Engineer: The target is lymphocyte antigen 96 from Metatheria, with this sequence: MLQIVFFSILFTFTFTESMKNDWTCNSQDAEITYSSCDAKKPIPIININPCLSWRKTRGNLSFYYVPRKDMKELYFNVHMELRSAIIVPKRKEVICRGVDDKYSFCRVLKGETINTTVPFSYSSLKFPKGLYIFIAEAFSGSTEDSMFCCNITLKLK

The starting design is an 88-residue minibinder: NDEGLSPPEKYYKKKIKTANEVLAELEEQRKEVKAKLAKLEKAGSPEAAEVAKQVAQVEEMIDNVKADISEAEKQYEIAKNARLAAEQ

Backbone model:
């Protein structure tokens, strides 16, 4: 009797668990976490491997996402702060133009699954230590309704 | 000193101080990245173009922090004037 009730509770609990801050990576040089800035809009599951390091400036970004809009004409509005100082004010970053796009996920339609890995690289420059906050809001085309909003916290050690 | 400042004056004064510290750190970063670029250009390295982009990025961040400081200074003056008007 207790065994049956216990299994039922665990099953129900795992099905109702909501998205919270997730851990992308941790290294000697950096810790990265992320969360949704809009709880009504699921965000991608993001993984960076290897984690950011001043010695290894290349890696793979993997993400899993079921978009609520077509991915063609994907862009982000991003801004970045370091210790509350605005180092990058809000700007538009175009990822998918809708024609001759580099990434295969730019052809993904609403409701289809993205499970992809893309290579990336970054500066070997040692940036100031501290807490960096990125706010990235994703859009498809000319609509004002976003696909998702992601708050990314990068702690440089 | 902070004696007699309103809460928003104290807030913006601290924000300006913190932003000036970030600015100084970015200015040191600019020095490092420019030195790296000079070495790569002297060596004729094909990587000089990528480091030149890094210089431009650091310079843009510096300009953005300077703009953030300027805005915080404006907000400090607004808070000061509001306090002085309330004392009248």
């Amino acid at each position: 009797m207790l065994q049956i009730v216990f299994f039922s509770i665990l099953f129900t609990f795992t099905f109702t668990e909501s998205m919270k801050n997730d851990w992308t990576c941790n290294s000697q040089d950096a810790e990265i976490t992320y969360s949704s800035c809009d709880a009504k809009k699921p965000i991608p599951i993001i993984n960076i491997n290897p984690c950011l390091s001043w010695r290894k400036t290349r890696g793979n970004l993997s993400f899993y996402y079921v978009p609520r809009k077509d991915m063609k004409e994907l862009y982000f509005n991003v801004h970045m702060e370091l210790r509350s100082a605005i180092i990058v004010p809000k700007r538009k970053e175009v990822i998918c133009r809708g024609v001759d796009d580099k990434y295969s996920f730019c052809r993904v339609l609403k409701g289809e699954t993205i499970n992809t890995t893309v290579p990336f690289s970054y500066s070997s420059l040692k940036f100031p230590k501290g807490l960096y906050i990125f706010i990235a809001e994703a859009f498809s085309g000319s609509t004002e309704d976003s696909m998702f909003c992601c708050n990314i916290t990068l702690k440089l050690k | 000193n902070d004696e007699g400042l309103s809460p928003p004056e104290k807030y913006y004064k601290k924000k300006i101080k913190t932003a000036n510290e970030v600015l100084a750190e970015l200015e040191e970063q600019r020095k490092e990245v420019k030195a790296k670029l000079a070495k790569l250009e002297k060596a004729g390295s094909p990587e000089a173009a990528e480091v030149a982009k890094q210089v431009a990025q650091v310079e843009e961040m510096i300009d953005n922090v300077k703009a953030d400081i300027s805005e915080a200074e404006k907000q400090y003056e607004i808070a000061k004037n509001a306090r002085l008007a309330a004392e009248q």

How does it sit on the target?

Analyst: The structures are model-generated and the binding effects are predicted from them, so neither is measured. The binder lays two helices against a patch of target strands and loops. On helix 1, Val22 rests against the target's Leu82, Arg83 and Ala85, while Glu25 forms a salt bridge with Arg83. Binder Glu25, Leu26, Gln29 and Val33 line the target loop from Leu125 to Pro128.

On helix 2, Met61, Asn64 and Val65 gather around the target's Ile87, and Glu60 pairs with its Arg91. Binder Lys15, Gln29, Asn64 and Asp68 also make hydrogen bonds to the target backbone. This design is our initial reference, and a candidate takes over that role only by doing better.

Engineer: What does A19M do in helix 1?

Analyst: Predicted binding is reduced. Binder Ala19 only grazes the target's Ala85, and with methionine there is no reliably placed complex to inspect. The longer side chain may need more room than this spot offers. Alanine stays.

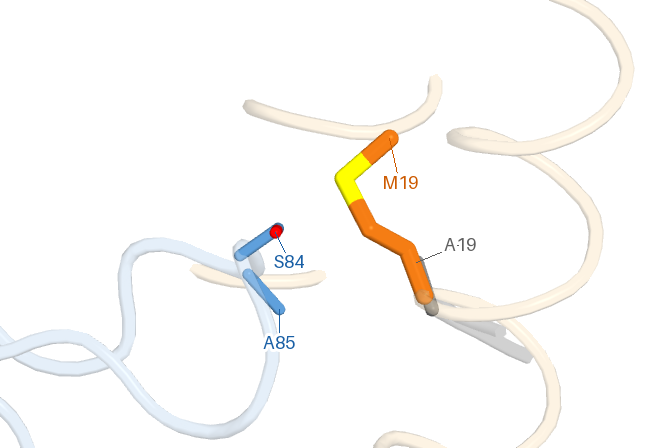
A19M beside target Ser84 and Ala85, with the old side chain in gray, the new one in orange and target residues in blue. These views use one predicted model apiece and draw its polar contacts as dashes; some don't hold up in repeat predictions, and the text doesn't count them.

Engineer: And V33L, farther along that helix?

Analyst: It is expected to reduce affinity. Binder Val33 sits against the target's Leu125, whereas the leucine candidate has no dependable binding position. Both side chains are hydrophobic, so leucine's extra reach or different branching is a plausible cause. The reference keeps valine.

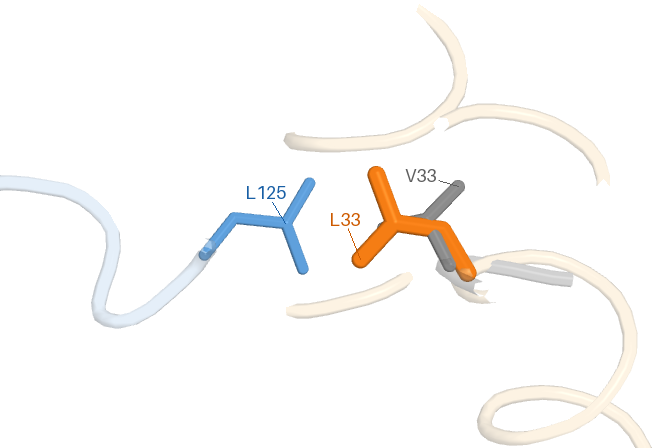
V33L near target Leu125, with the candidate laid onto the earlier design's pose.

Engineer: How does D68F fare in helix 2?

Analyst: Predicted binding is improved, and this candidate becomes the reference. Binder Asp68 touches the target's Ile86 and hydrogen-bonds to its backbone. Phenylalanine gives up that bond but lies against both Ala85 and Ile86 of the target. Elsewhere, binder Met61 loses contact with target Phe127. Covering a nonpolar stretch of strand with an aromatic ring appears to outweigh those losses.

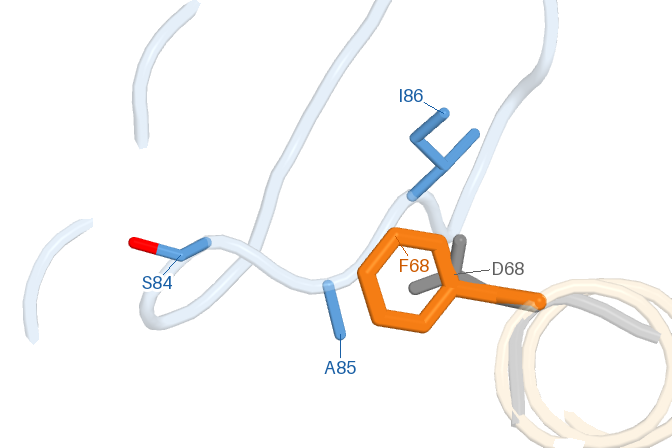
D68F with target Ser84, Ala85 and Ile86, the old binder laid onto the new pose.

Engineer: With Phe68 carried forward, what about L26V?

Analyst: This replacement reduces predicted binding and is dropped. Leu26, on binder helix 1, leans on the target's Pro128, and the valine candidate cannot be positioned with confidence. Valine is shorter and less favorable in a helix, so it could fall short of the proline ring, unsettle the helix, or both.

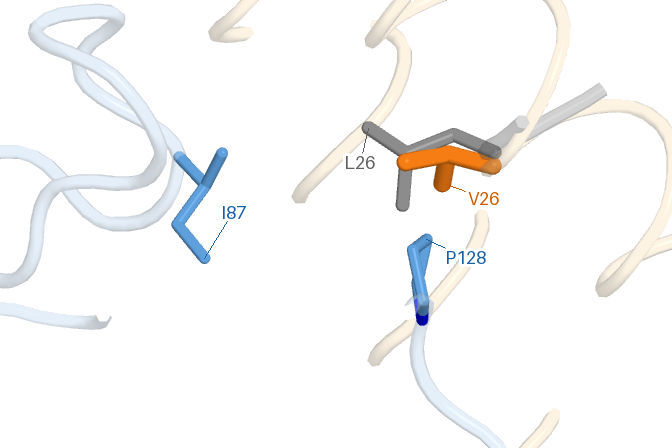
L26V with target Ile87 and Pro128.

Engineer: What happens with K53Y?

Analyst: Predicted binding is essentially unchanged. Lys53, on binder helix 2, has no consistent partner on the target, while tyrosine reaches the target's Gln3. That residue lies outside the main site, and the added contact brings no evident benefit. The reference retains lysine.

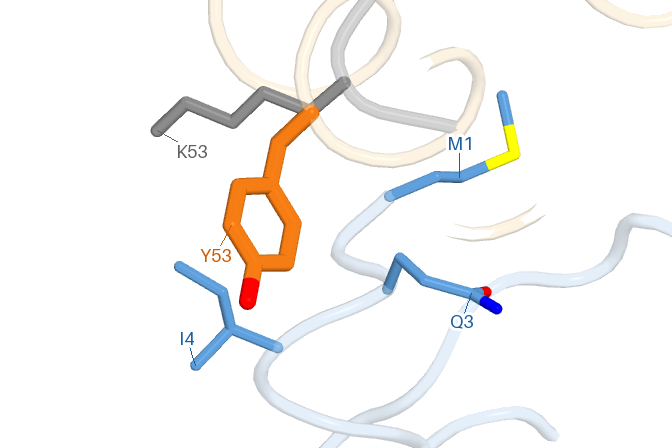
K53Y with target Met1, Gln3 and Ile4.

Engineer: And M61W, on the same helix?

Analyst: It is expected to enhance affinity. In the reference, binder Met61 touches only the target's Ile87. Tryptophan keeps that contact and extends to target Met80, Phe127 and Tyr132. Its broad ring system probably fills the hydrophobic space between the strands and the loop more completely than a slender methionine can. The new reference carries Trp61 and Phe68.

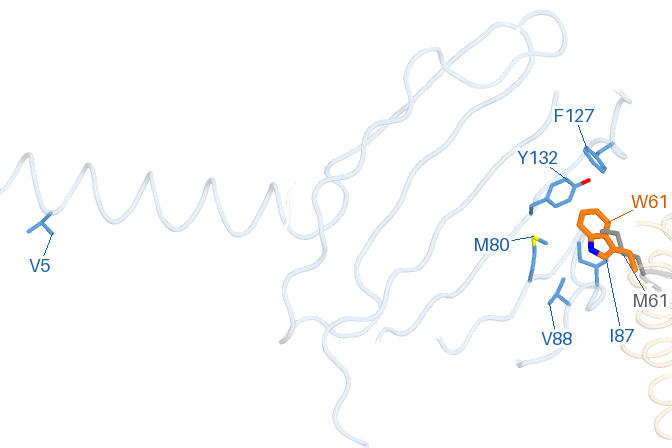
M61W with target Val5, Met80, Ile87, Val88, Phe127 and Tyr132.

Engineer: Back on helix 1, how does E32D compare?

Analyst: It leaves predicted binding about the same. Binder Glu32 rests against the target's Leu125 in the current reference, and the shorter aspartate makes no lasting contact. Meanwhile, binder Gln54 comes against Leu125. Either that compensates or the glutamate contributes little. The replacement is not kept.

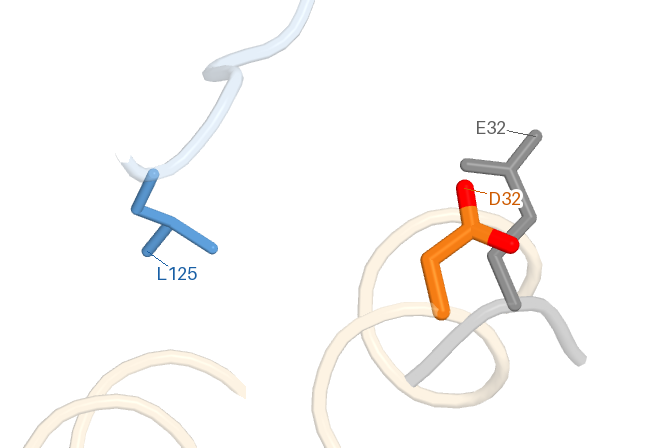
E32D with target Leu125.

Engineer: What is the result for L26A?

Analyst: Predicted binding is sharply reduced. Alanine removes most of the side chain with which binder Leu26 meets the target's Pro128, and no trustworthy arrangement of the complex emerges. Alanine is comfortable in helices, so helix preference alone cannot explain both this result and L26V. Lost hydrophobic bulk fits better, since the smaller replacement costs more. Leucine remains.

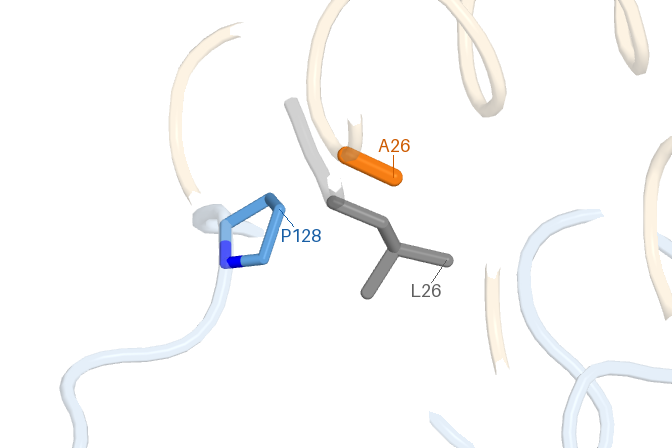
L26A with target Pro128.

Engineer: How about E60N in helix 2?

Analyst: There is no appreciable change in predicted binding. Binder Glu60 forms a salt bridge with the target's Arg91, while asparagine finds no regular partner. Binder Gln54 again picks up target Leu125. The salt bridge may be worth little overall, as is common when water competes for both charges. The reference stays as it is.

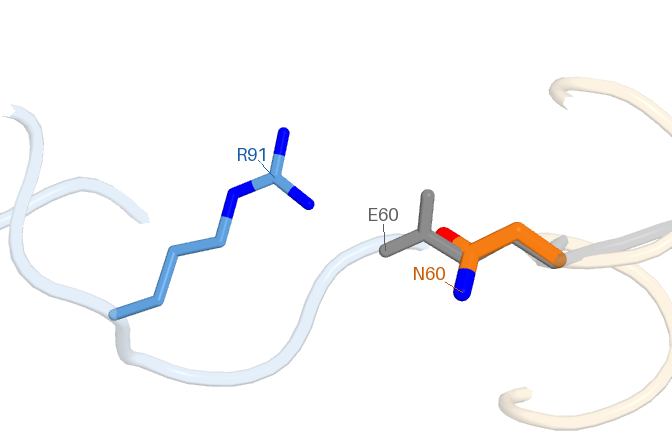
E60N with target Arg91.

Engineer: What does V65E do?

Analyst: It is expected to reduce affinity greatly. Val65, on binder helix 2, nestles against the target's Ile87, and the glutamate candidate has no convincing bound arrangement. The likely difficulty is that a charged group would have to shed water beside a hydrocarbon side chain that offers nothing in return. Valine is retained.

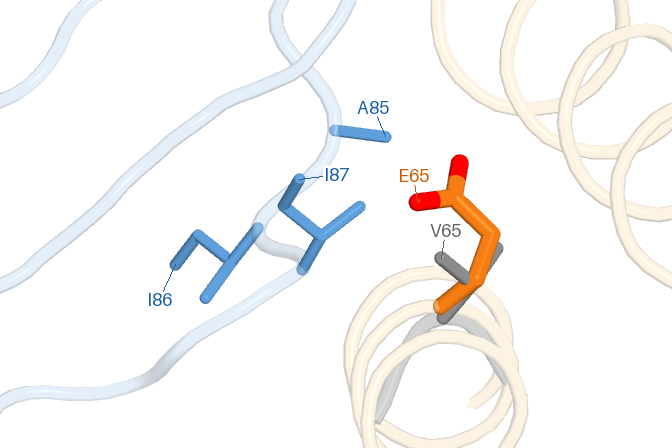
V65E with target Ala85, Ile86 and Ile87, the candidate laid onto the earlier design's pose.

Engineer: And its neighbor, with N64V?

Analyst: Predicted binding is roughly unchanged, although the binder shifts on the target. Binder Asn64 hydrogen-bonds to the backbone of target Ile87 and touches Ile87 and Pro89. A valine side chain cannot make that bond, and it only brushes target Val88.

In the shifted position, binder Lys15 gains a hydrogen bond to the backbone of target Ser84, and binder Lys15 and Thr18 meet target Ala85. Binder Val22, Glu25 and Gln29 lose their respective contacts with target Leu82, Pro128 and Phe127. The gains and losses may roughly cancel, so a similar outcome can conceal a different interface. Asn64 stays.

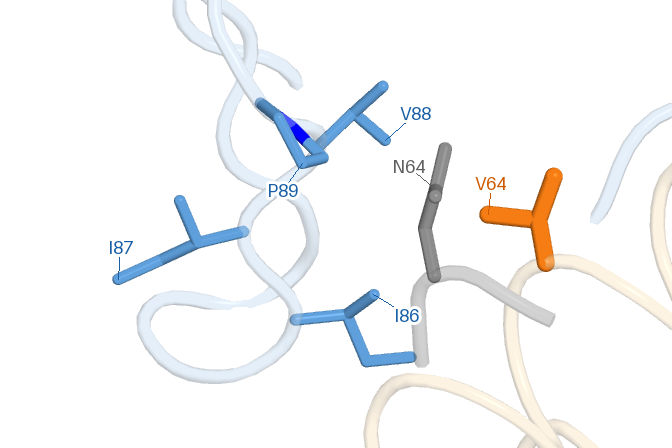
N64V with target Ile86, Ile87, Val88 and Pro89.

Engineer: What comes of F68N?

Analyst: Predicted binding is strongly reduced. Binder Phe68 covers the target's Ala85 and Ile86, but asparagine holds on to Ile86 alone. New contacts from binder Val22 to target Ala85 and from binder Gln54 to target Leu125 do not make up the difference. Aspartate and asparagine both trail phenylalanine here, which suggests that its advantage comes from the large nonpolar surface and that simply removing the charge is insufficient. The reference keeps Phe68.

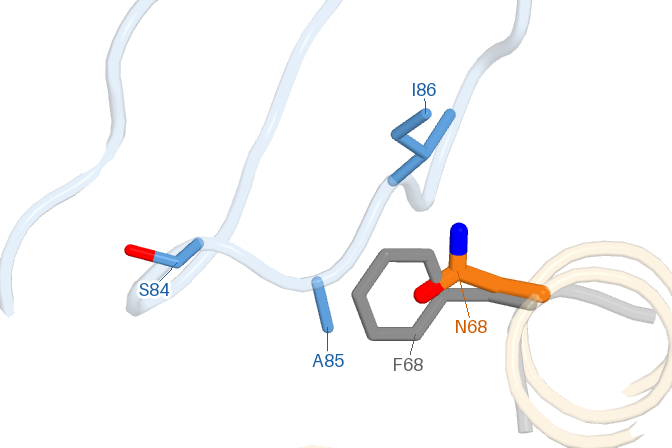
F68N with target Ser84, Ala85 and Ile86.

Engineer: How does E25D turn out on helix 1?

Analyst: This replacement improves predicted binding. Like glutamate, binder Asp25 forms a salt bridge with the target's Arg83 and touches its Pro128. The differences lie nearby, where binder Val22 regains target Ala85 and binder Gln29 gains target Pro128. A shorter link to the same charge may let the helix settle more snugly, though the residue's own contacts do not explain the gain. Asp25 joins Trp61 and Phe68 in the reference.

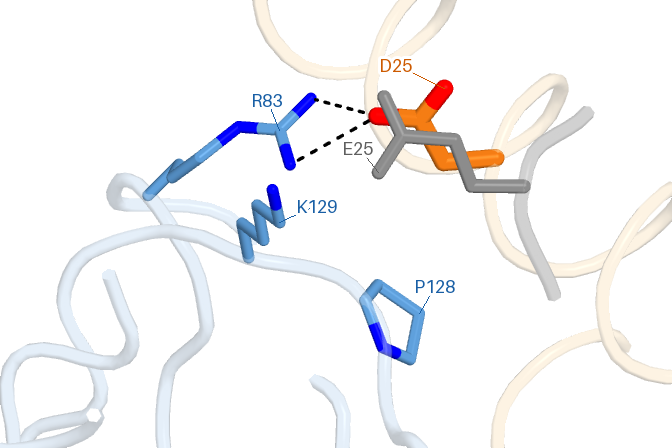
E25D with target Arg83, Pro128 and Lys129.

Engineer: What about the charge reversal E47K?

Analyst: Expected affinity stays about level. Neither glutamate nor lysine at this position on binder helix 2 keeps in contact with the target, so the charge is probably too far away to matter much. It is not carried forward.

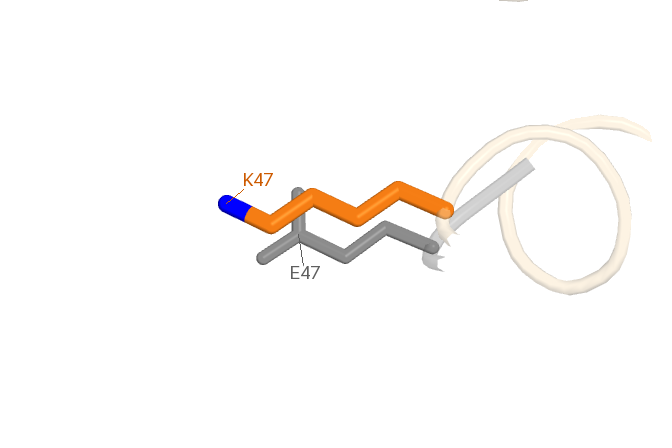
E47K, with no target residue close enough to be drawn.

Engineer: And W61M, now that Asp25 is present?

Analyst: Predicted binding is reduced, so tryptophan stays. In this reference, binder Trp61 lies against the target's Ile87, Phe127 and Tyr132. Methionine keeps only Ile87, and binder Leu26 also loses its hold on target Pro128. This agrees with the earlier comparison and supports the idea that reaching the target's aromatic residues matters, with either acid at binder position 25.

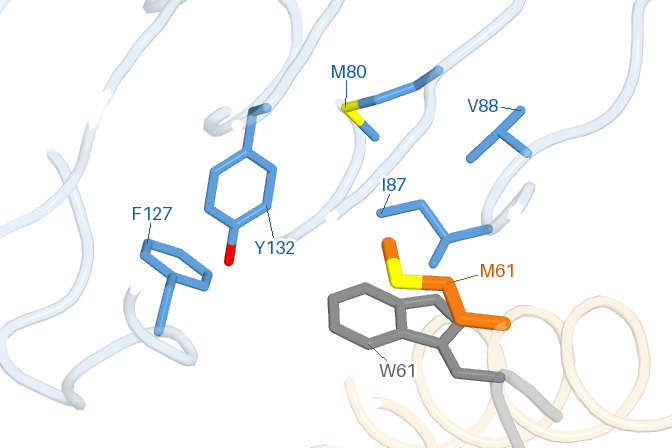
W61M with target Met80, Ile87, Val88, Phe127 and Tyr132.

Engineer: Which design is best overall?

Analyst: The one combining E25D, M61W and D68F. Its predicted binding is greatly improved over the start, and its interface is modelled with confidence. Its sequence is: NDEGLSPPEKYYKKKIKTANEVLADLEEQRKEVKAKLAKLEKAGSPEAAEVAKQVAQVEEWIDNVKAFISEAEKQYEIAKNARLAAEQ

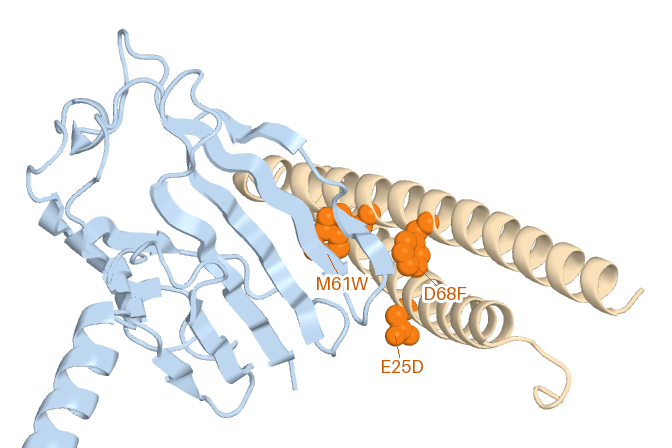
The whole final complex, with the target in pale blue, the binder in pale orange and the side chains changed by E25D, M61W and D68F as orange spheres.

Engineer: So what does this target want from a binder?

Analyst: The predictions favor well-fitted hydrophobic cover over the target's strand from Ala85 to Ile87 and its loop from Leu125 to Pro128. On binder helix 2, that means tryptophan at 61 to span target Ile87, Phe127 and Tyr132, nonpolar valine at 65, and phenylalanine at 68 over target Ala85 and Ile86. On helix 1, they favor a small alanine at 19, a full-length leucine at 26, a compact valine at 33, and a short acid at 25 facing target Arg83. Binder Val22, Gln29 and Gln54 also contact the target, but no candidate tests them.

The replacements tried at binder positions 32, 47, 53, 60 and 64 make little predicted difference, even where a salt bridge or hydrogen bond disappears. The predictions argue against adding bulk at 19 or 33, trimming 26 or 61, placing a negative charge at 65, or using a small polar side chain at 68.